The target was a thioesterase domain-containing protein from Eurotiales, possibly a single domain of it: MTPDETLAHVQTVSATQRANSPIYAHLLADVTITAATEGHLLATIRIAQPHINSKGGLHGTMSACLVDWAAGMVIATYGGSYTGVSTDLHVSYVASAREGETLEVTGRAMKVGGTMAYVSVEICKVVPDETGGGEKRVVVATGLHTKFVKQR

The starting binder was a nanobody, numbered sequentially along its chain like the target: QVQLQESGGGLVQAGGSLRLSCAASGNIDSRDLMGWYRQAPGKERELVASIIGEDFKIYADSVKGRFTISRDNAKNTVYLQMNSLKPEDTAVYYCAANPPHLLRGSPSNVDSIKYWGQGTQVTVSS

Modelled complex:
Amino acid sequence: MTPDETLAHVQTVSATQRANSPIYAHLLADVTITAATEGHLLATIRIAQPHINSKGGLHGTMSACLVDWAAGMVIATYGGSYTGVSTDLHVSYVASAREGETLEVTGRAMKVGGTMAYVSVEICKVVPDETGGGEKRVVVATGLHTKFVKQR
Amino acid sequence: QVQLQESGGGLVQAGGSLRLSCAASGNIDSRDLMGWYRQAPGKERELVASIIGEDFKIYADSVKGRFTISRDNAKNTVYLQMNSLKPEDTAVYYCAANPPHLLRGSPSNVDSIKYWGQGTQVTVSS
Repeated sequence: MTPDETLAHVQTVSATQRANSPIYAHLLADVTITAATEGHLLATIRIAQPHINSKGGLHGTMSACLVDWAAGMVIATYGGSYTGVSTDLHVSYVASAREGETLEVTGRAMKVGGTMAYVSVEICKVVPDETGGGEKRVVVATGLHTKFVKQR
Repeated sequence: QVQLQESGGGLVQAGGSLRLSCAASGNIDSRDLMGWYRQAPGKERELVASIIGEDFKIYADSVKGRFTISRDNAKNTVYLQMNSLKPEDTAVYYCAANPPHLLRGSPSNVDSIKYWGQGTQVTVSS
């Protein structure tokens, strides 16, 4: 598949899963997938009311949802619509983020085989750089996700 | 607040090779998209190759297998190795940089690109 075809395919898989999952529909309504090639995913989402915890910061469950979802989308970059069943989900919560901040979600295949898939995910917030008009990234969470991808 | 300086363009015979370099200065992050775009006379500017981080690489179909993008984050420099050059590759090549969250659609959407270099001419003679 061309890069634009891979992106369009992954966007379709994501939209189908959102339509069929109330959790994804609620939490990921505004997610944008901006780049996808085989084994790689970039997505962004602005932190909004559904994503915050009782203290106004990014909920750990929202970070876990992004890791779970992004790993499926990385698997979809290989061309299929079946993204498997989760067997392990590990999330490290590194820093806080607030409503209104933009998250960049980067997924990368460690290995995608016929039976198992192993994906790493990094979630960064984008903040102004103090020394200029640019931006910098702060790691908010990292994730490792293993999926059983063999269709039976 | 990002400045981009291209180098390495020139005249080359068909089948030859060139290496373009682009040094970035200012407030640029290693996770920002950097890339190469080109514009032939009378044509619209189009994506050639882009890179996010060190290994997330995207190529136009017309250059895949012939061109290689790479990035040296210590030098804030992106490279385009162009092999097996064809007359159709003749264009002004522009370095670009963009915060990933500002992309609309894909890196192919040039209207969403924030920072551009001045361009370097690549001419491939038959």

All structures and binding effects here were predicted by a model, and experiments might show something different.

The first variant made the replacements F56A and L103V in the starting design, which served as the template. The binder's F56, in CDR2, had rested against target A35, T37, H40, L41 and L42, and its L103, in CDR3, against T34. The predicted effect was strongly negative, and no reliable pose emerged. Losing the aromatic ring probably left a broad hydrophobic patch uncovered, though L103V may have contributed.

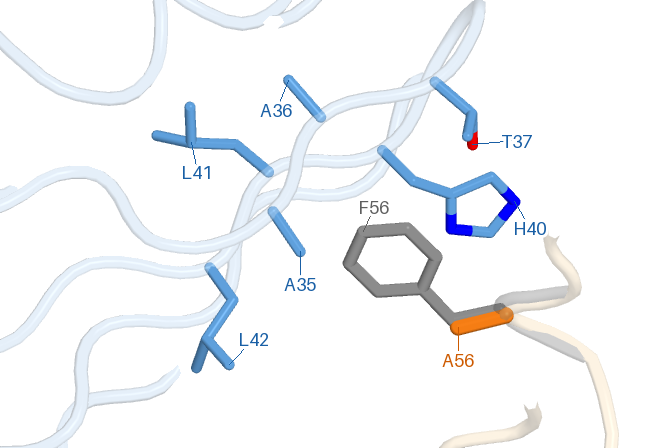
F56A overlaid on the template's pose, with the old side chain gray, the new one orange and target residues, including A35, H40 and L42, blue. In every panel, a dashed line is a polar contact in that particular model; the text counts only contacts that most of the models share.

Next came R31L and G105A. In CDR1, R31 had formed a salt bridge with target E122 and lain against C124 and R137, while G105 in CDR3 only grazed target L7 and I33 to A35. This pair also had a large negative predicted effect, leaving the placement uncertain. Leucine cannot pair with a glutamate, and alanine may have strained the loop.

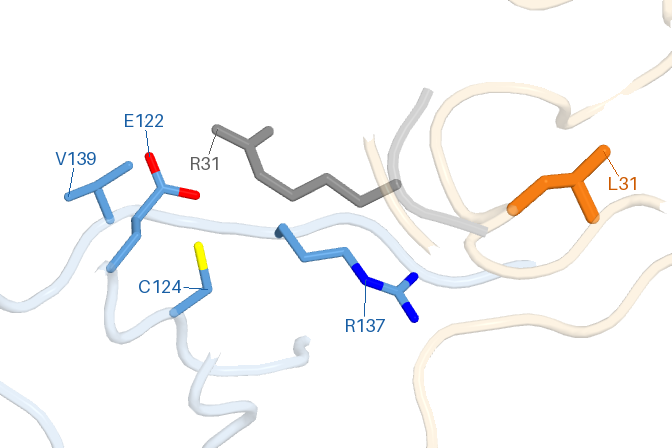
R31L overlaid on the template's pose, near target E122, C124 and R137.

I58L and S106E altered a CDR2 contact with target P3 and T37 and a CDR3 hydrogen bond to target D4. The predicted effect was negative. No pose could be trusted, but a glutamate beside D4 would plausibly be repelled, and leucine's different branching might fit less well.

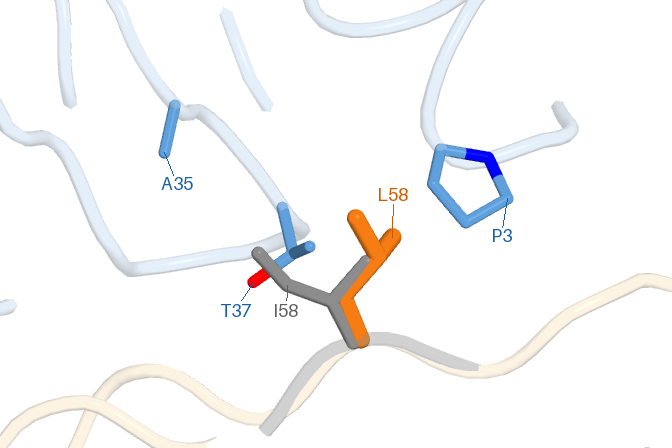
I58L overlaid on the template's pose, near target P3, A35 and T37.

Another variant combined D29S, at a CDR1 residue that leaned on target R137, with P107G, at a CDR3 residue that touched target A35. The prediction was sharply negative, with no dependable pose. Serine gave up a charge complementary to arginine, and glycine may have loosened a loop that proline had stiffened.

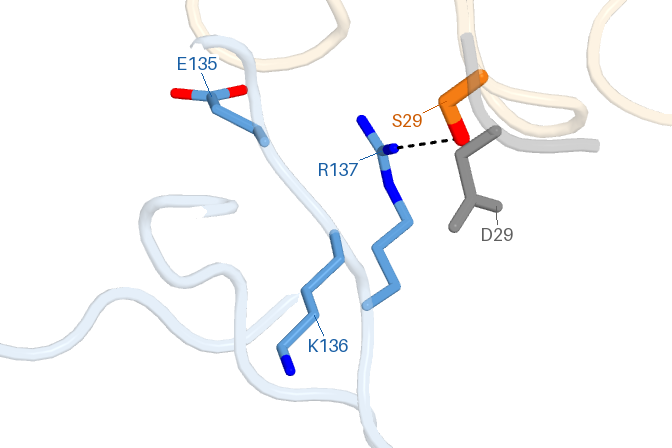
D29S near target E135, K136 and R137.

D29S was then paired with F56M, altering the R137 contact and the ring on the target's A35 to L42 patch. Here the predicted effect was negative. S29 hardly reached R137, while M56 kept target A35, H40 and L41 and added A36, but lost T37 and L42. A flexible chain seemed to cover this surface less fully than a flat ring.

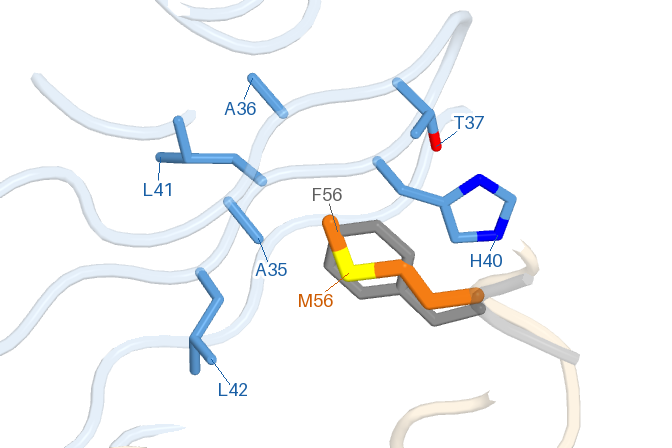
F56M among target A35, A36, T37, H40, L41 and L42.

V110P and K114D replaced CDR3 residues that had no lasting contact with the target. The predicted effect was positive, and this variant became the template. Neither new residue engaged the target steadily, and the binder's L103 even lost its contact with T34, so contacts did not explain the gain. Proline may have steadied the loop, or the charge reversal may have helped indirectly.

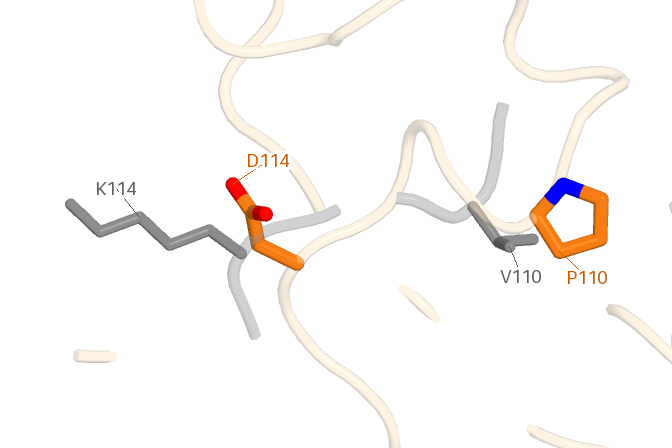
V110P and K114D, with no target residue close enough to draw.

On this template, R31E and P107H changed the arginine that paired with target E122 and touched R137, and the proline on target A35. A strongly negative effect was predicted, without a credible pose. The likely problems were an acid facing E122 and a larger, polar ring where proline had fitted.

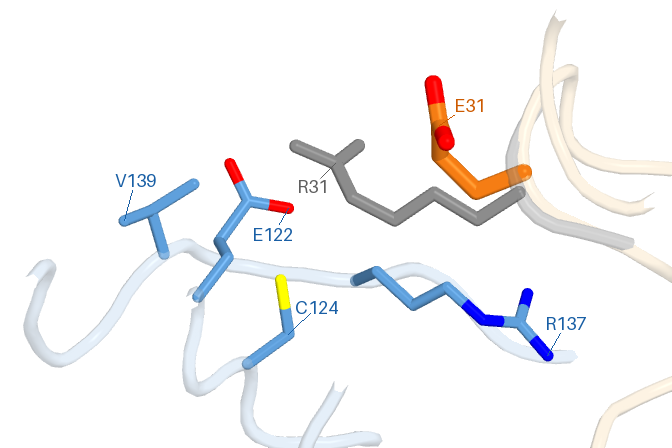
R31E overlaid on the template's pose, near target E122, C124 and R137.

Y59N and S108N involved a CDR2 tyrosine that skimmed target P3 and a CDR3 serine that now hydrogen-bonded to target D4. The predicted effect was essentially neutral, so the template stayed. N59 still skimmed P3, and N108 both bonded to D4 and lay against it, but the binder's S106 lost its own bond to D4. The gain and loss may have cancelled.

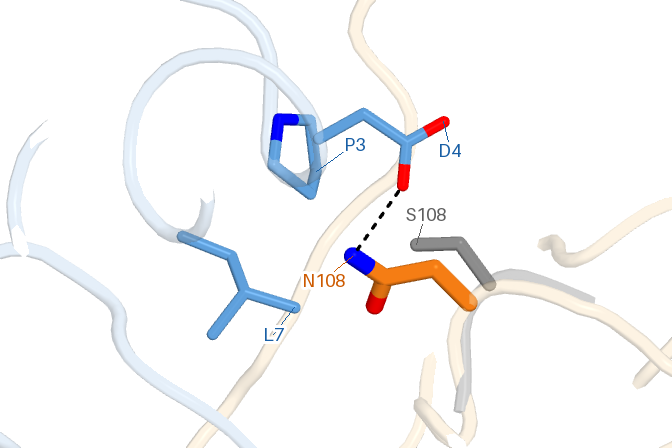
S108N near target P3, D4 and L7.

S106N and P107L replaced neighbors that had held target D4 by a hydrogen bond and A35 by packing. Their predicted effect was negative. N106 lay against target L7 instead of bonding to D4, and L107 scarcely met A35. This turn apparently suited compact residues better.

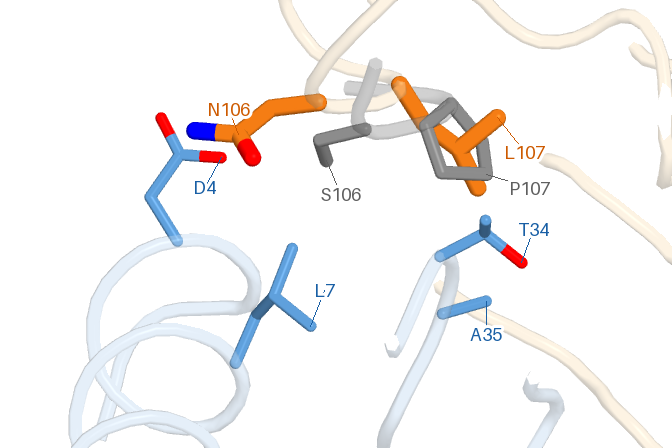
S106N and P107L near target D4, L7, T34 and A35.

I52F enlarged a CDR2 residue that just brushed target A35 and L42, and was combined with P100L, where CDR3 pressed on target L42 and E104. The predicted effect was heavily negative, and the pose was unresolved. Both replacements added bulk around L42, perhaps more than would fit.

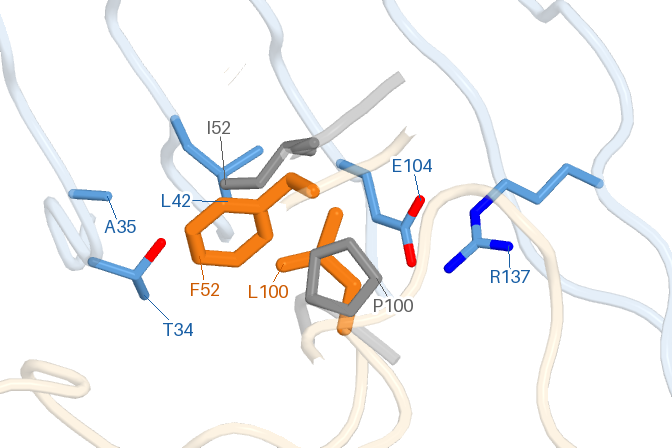
P100L and I52F near target A35, L42 and E104.

D55E and F56Q came next. In CDR2, D55 had a salt bridge and packing with target R108 and a backbone hydrogen bond to H40, while F56 covered A35 to T37 and H40 to L42. Again the model predicted a large negative effect and settled on no pose. Polar glutamine was probably a poor match for the hydrophobic patch, and the longer acid may have disturbed the turn.

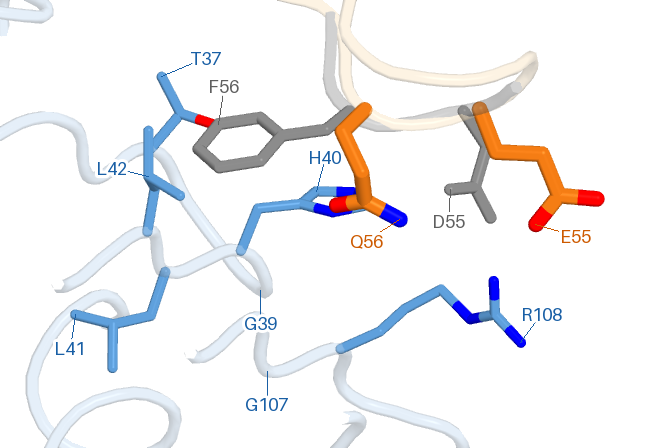
F56Q and D55E overlaid on the template's pose, near target H40, L42 and R108.

I52F returned, at the edge of target A35 and L42, alongside S112Y, at a CDR3 position without steady target contact. The predicted effect was strongly negative. F52 did pack against A35 and L42, but the binder's P107 lost A35, and Y112 found no stable partner. The ring may have displaced CDR3, showing how a new contact can come at another's expense.

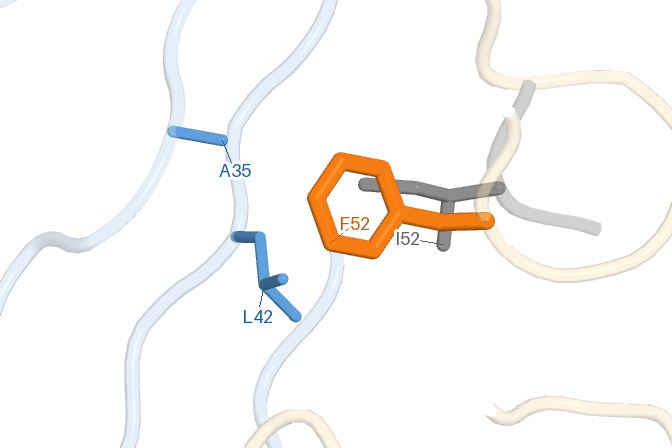
I52F beside target A35 and L42.

I52L and S108Q changed the same lightly touching isoleucine and one of the serines bonded to target D4. For this variant the predicted effect was very negative, with no convincing placement. Position 52 may depend on isoleucine's exact shape, and glutamine may have been too long to bond to D4.

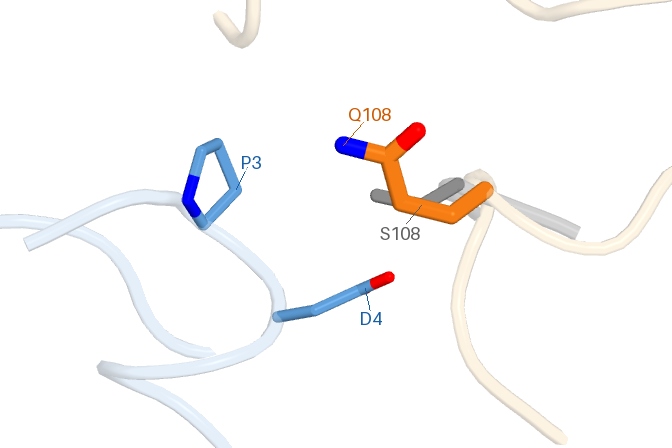
S108Q near target P3 and D4.

K57L altered a CDR2 lysine that grazed target T37, and P100W the proline on target L42 and E104. Their predicted effect was severely negative, and no firm pose resulted. As with leucine at 100, extra bulk and the loss of proline's backbone constraint were plausible causes, although K57L was not tested separately.

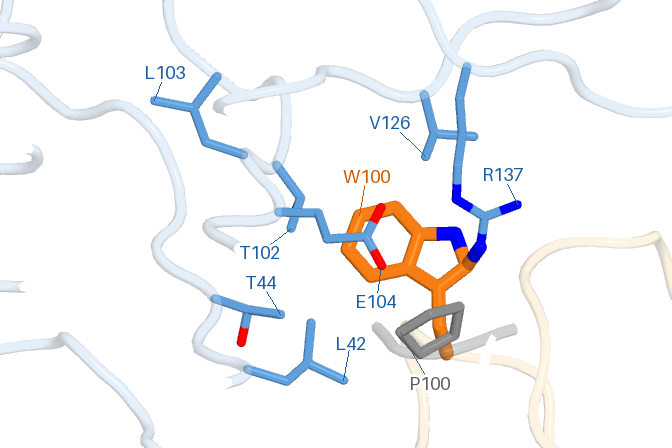
P100W near target L42, T44, T102, E104 and V126.

Y59W and N98S replaced the tyrosine skimming target P3 and a CDR3 asparagine with no persistent target contact. A positive effect was predicted, and both were carried forward into a new template. W59 still only skimmed P3, S98 made no steady contact, and the binder's framework D61 left target T2. The contacts offered no explanation, and better support for the loops was only a possibility.

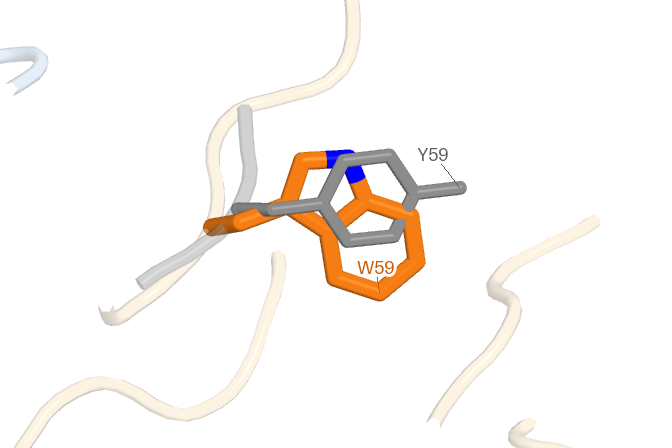
Y59W, with no target residue close enough to draw.

R31I and I52G followed. R31 had paired with target E122 and touched C124 and R137, while I52 brushed A35 and L42. The predicted effect was strongly negative, and the pose was in doubt. Like the other replacements of R31, isoleucine removed the positive charge facing E122, and glycine may have left a cavity between the loops.

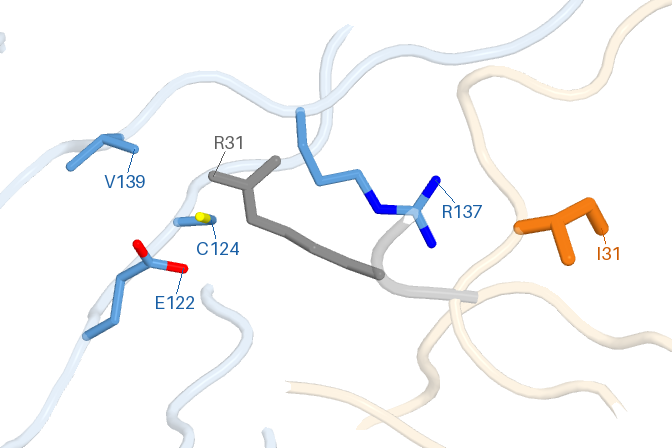
R31I overlaid on the template's pose, near target E122, C124 and R137.

P99Q and P107L removed two CDR3 prolines, one grazing target R137 and the other resting on A35. The prediction showed a large negative effect. Q99 only brushed target E135 and R137, and L107 had no steady contact, although the binder's D61 regained T2. The loop had probably lost some of the rigidity that presented it to the target.

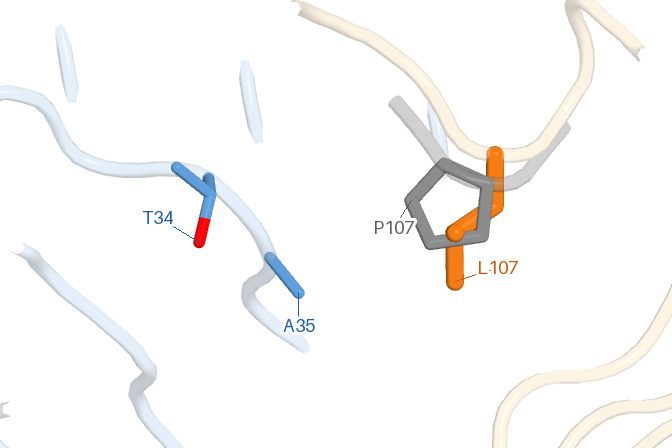
P107L near target T34 and A35.

D55E was also combined with F56M. D55 had held target R108 by a salt bridge and H40 through its backbone, beside the ring covering the hydrophobic patch. The predicted effect was strongly negative. E55 kept the salt bridge but lost the H40 bond, and M56 again traded target T37 and L42 for A36. Elsewhere, the binder's D29 gained a salt bridge to R137 and its I52 packed on L42, while its R31 left C124. Preserving charge and hydrophobicity was apparently not enough without the original shapes.

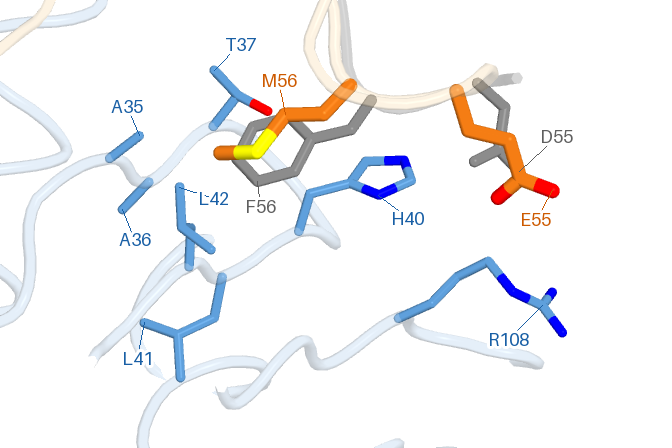
F56M and D55E near target A35, H40, L42 and R108.

The best design overall carried Y59W, N98S, V110P and K114D. It was predicted to be far better than the start, with moderate confidence in its interface: QVQLQESGGGLVQAGGSLRLSCAASGNIDSRDLMGWYRQAPGKERELVASIIGEDFKIWADSVKGRFTISRDNAKNTVYLQMNSLKPEDTAVYYCAASPPHLLRGSPSNPDSIDYWGQGTQVTVSS

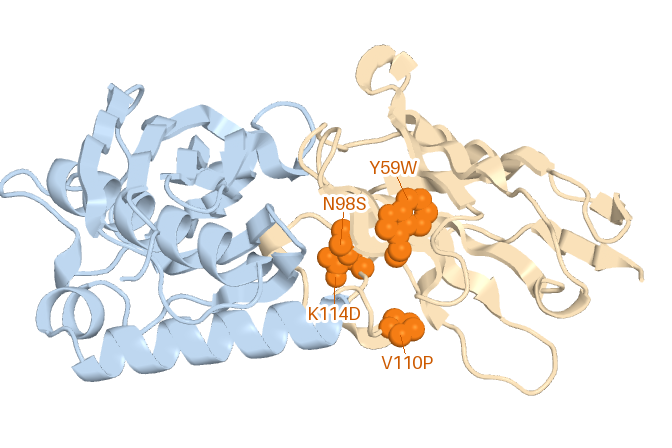
The final complex, with the target pale blue, the binder pale orange and the side chains that differ from the start as orange spheres.

Because replacements came in pairs, the lessons for single positions remained inferences. The predictions favored an aromatic ring at binder position 56 over the target's A35 to L42 strands, flanked by a short acid at 55 for R108 and isoleucine at 58 for P3 and T37. In CDR1, they favored arginine at 31 facing target E122, with D29 and D32 beside target R137. In CDR3, they favored prolines at 100 and 107 against target L42 and A35, and small hydrogen-bonding residues at 106 and 108 for target D4. The binder's H101, never varied, bonded to target E104 and E135.

The changes to avoid, by these predictions, were removing the ring at 56 or the positive charge at 31, replacing the prolines at 99, 100 and 107, reshaping I52, and placing acids opposite target acids. The predicted gains came from keeping those anchors and changing loop residues that had little or no contact with the target.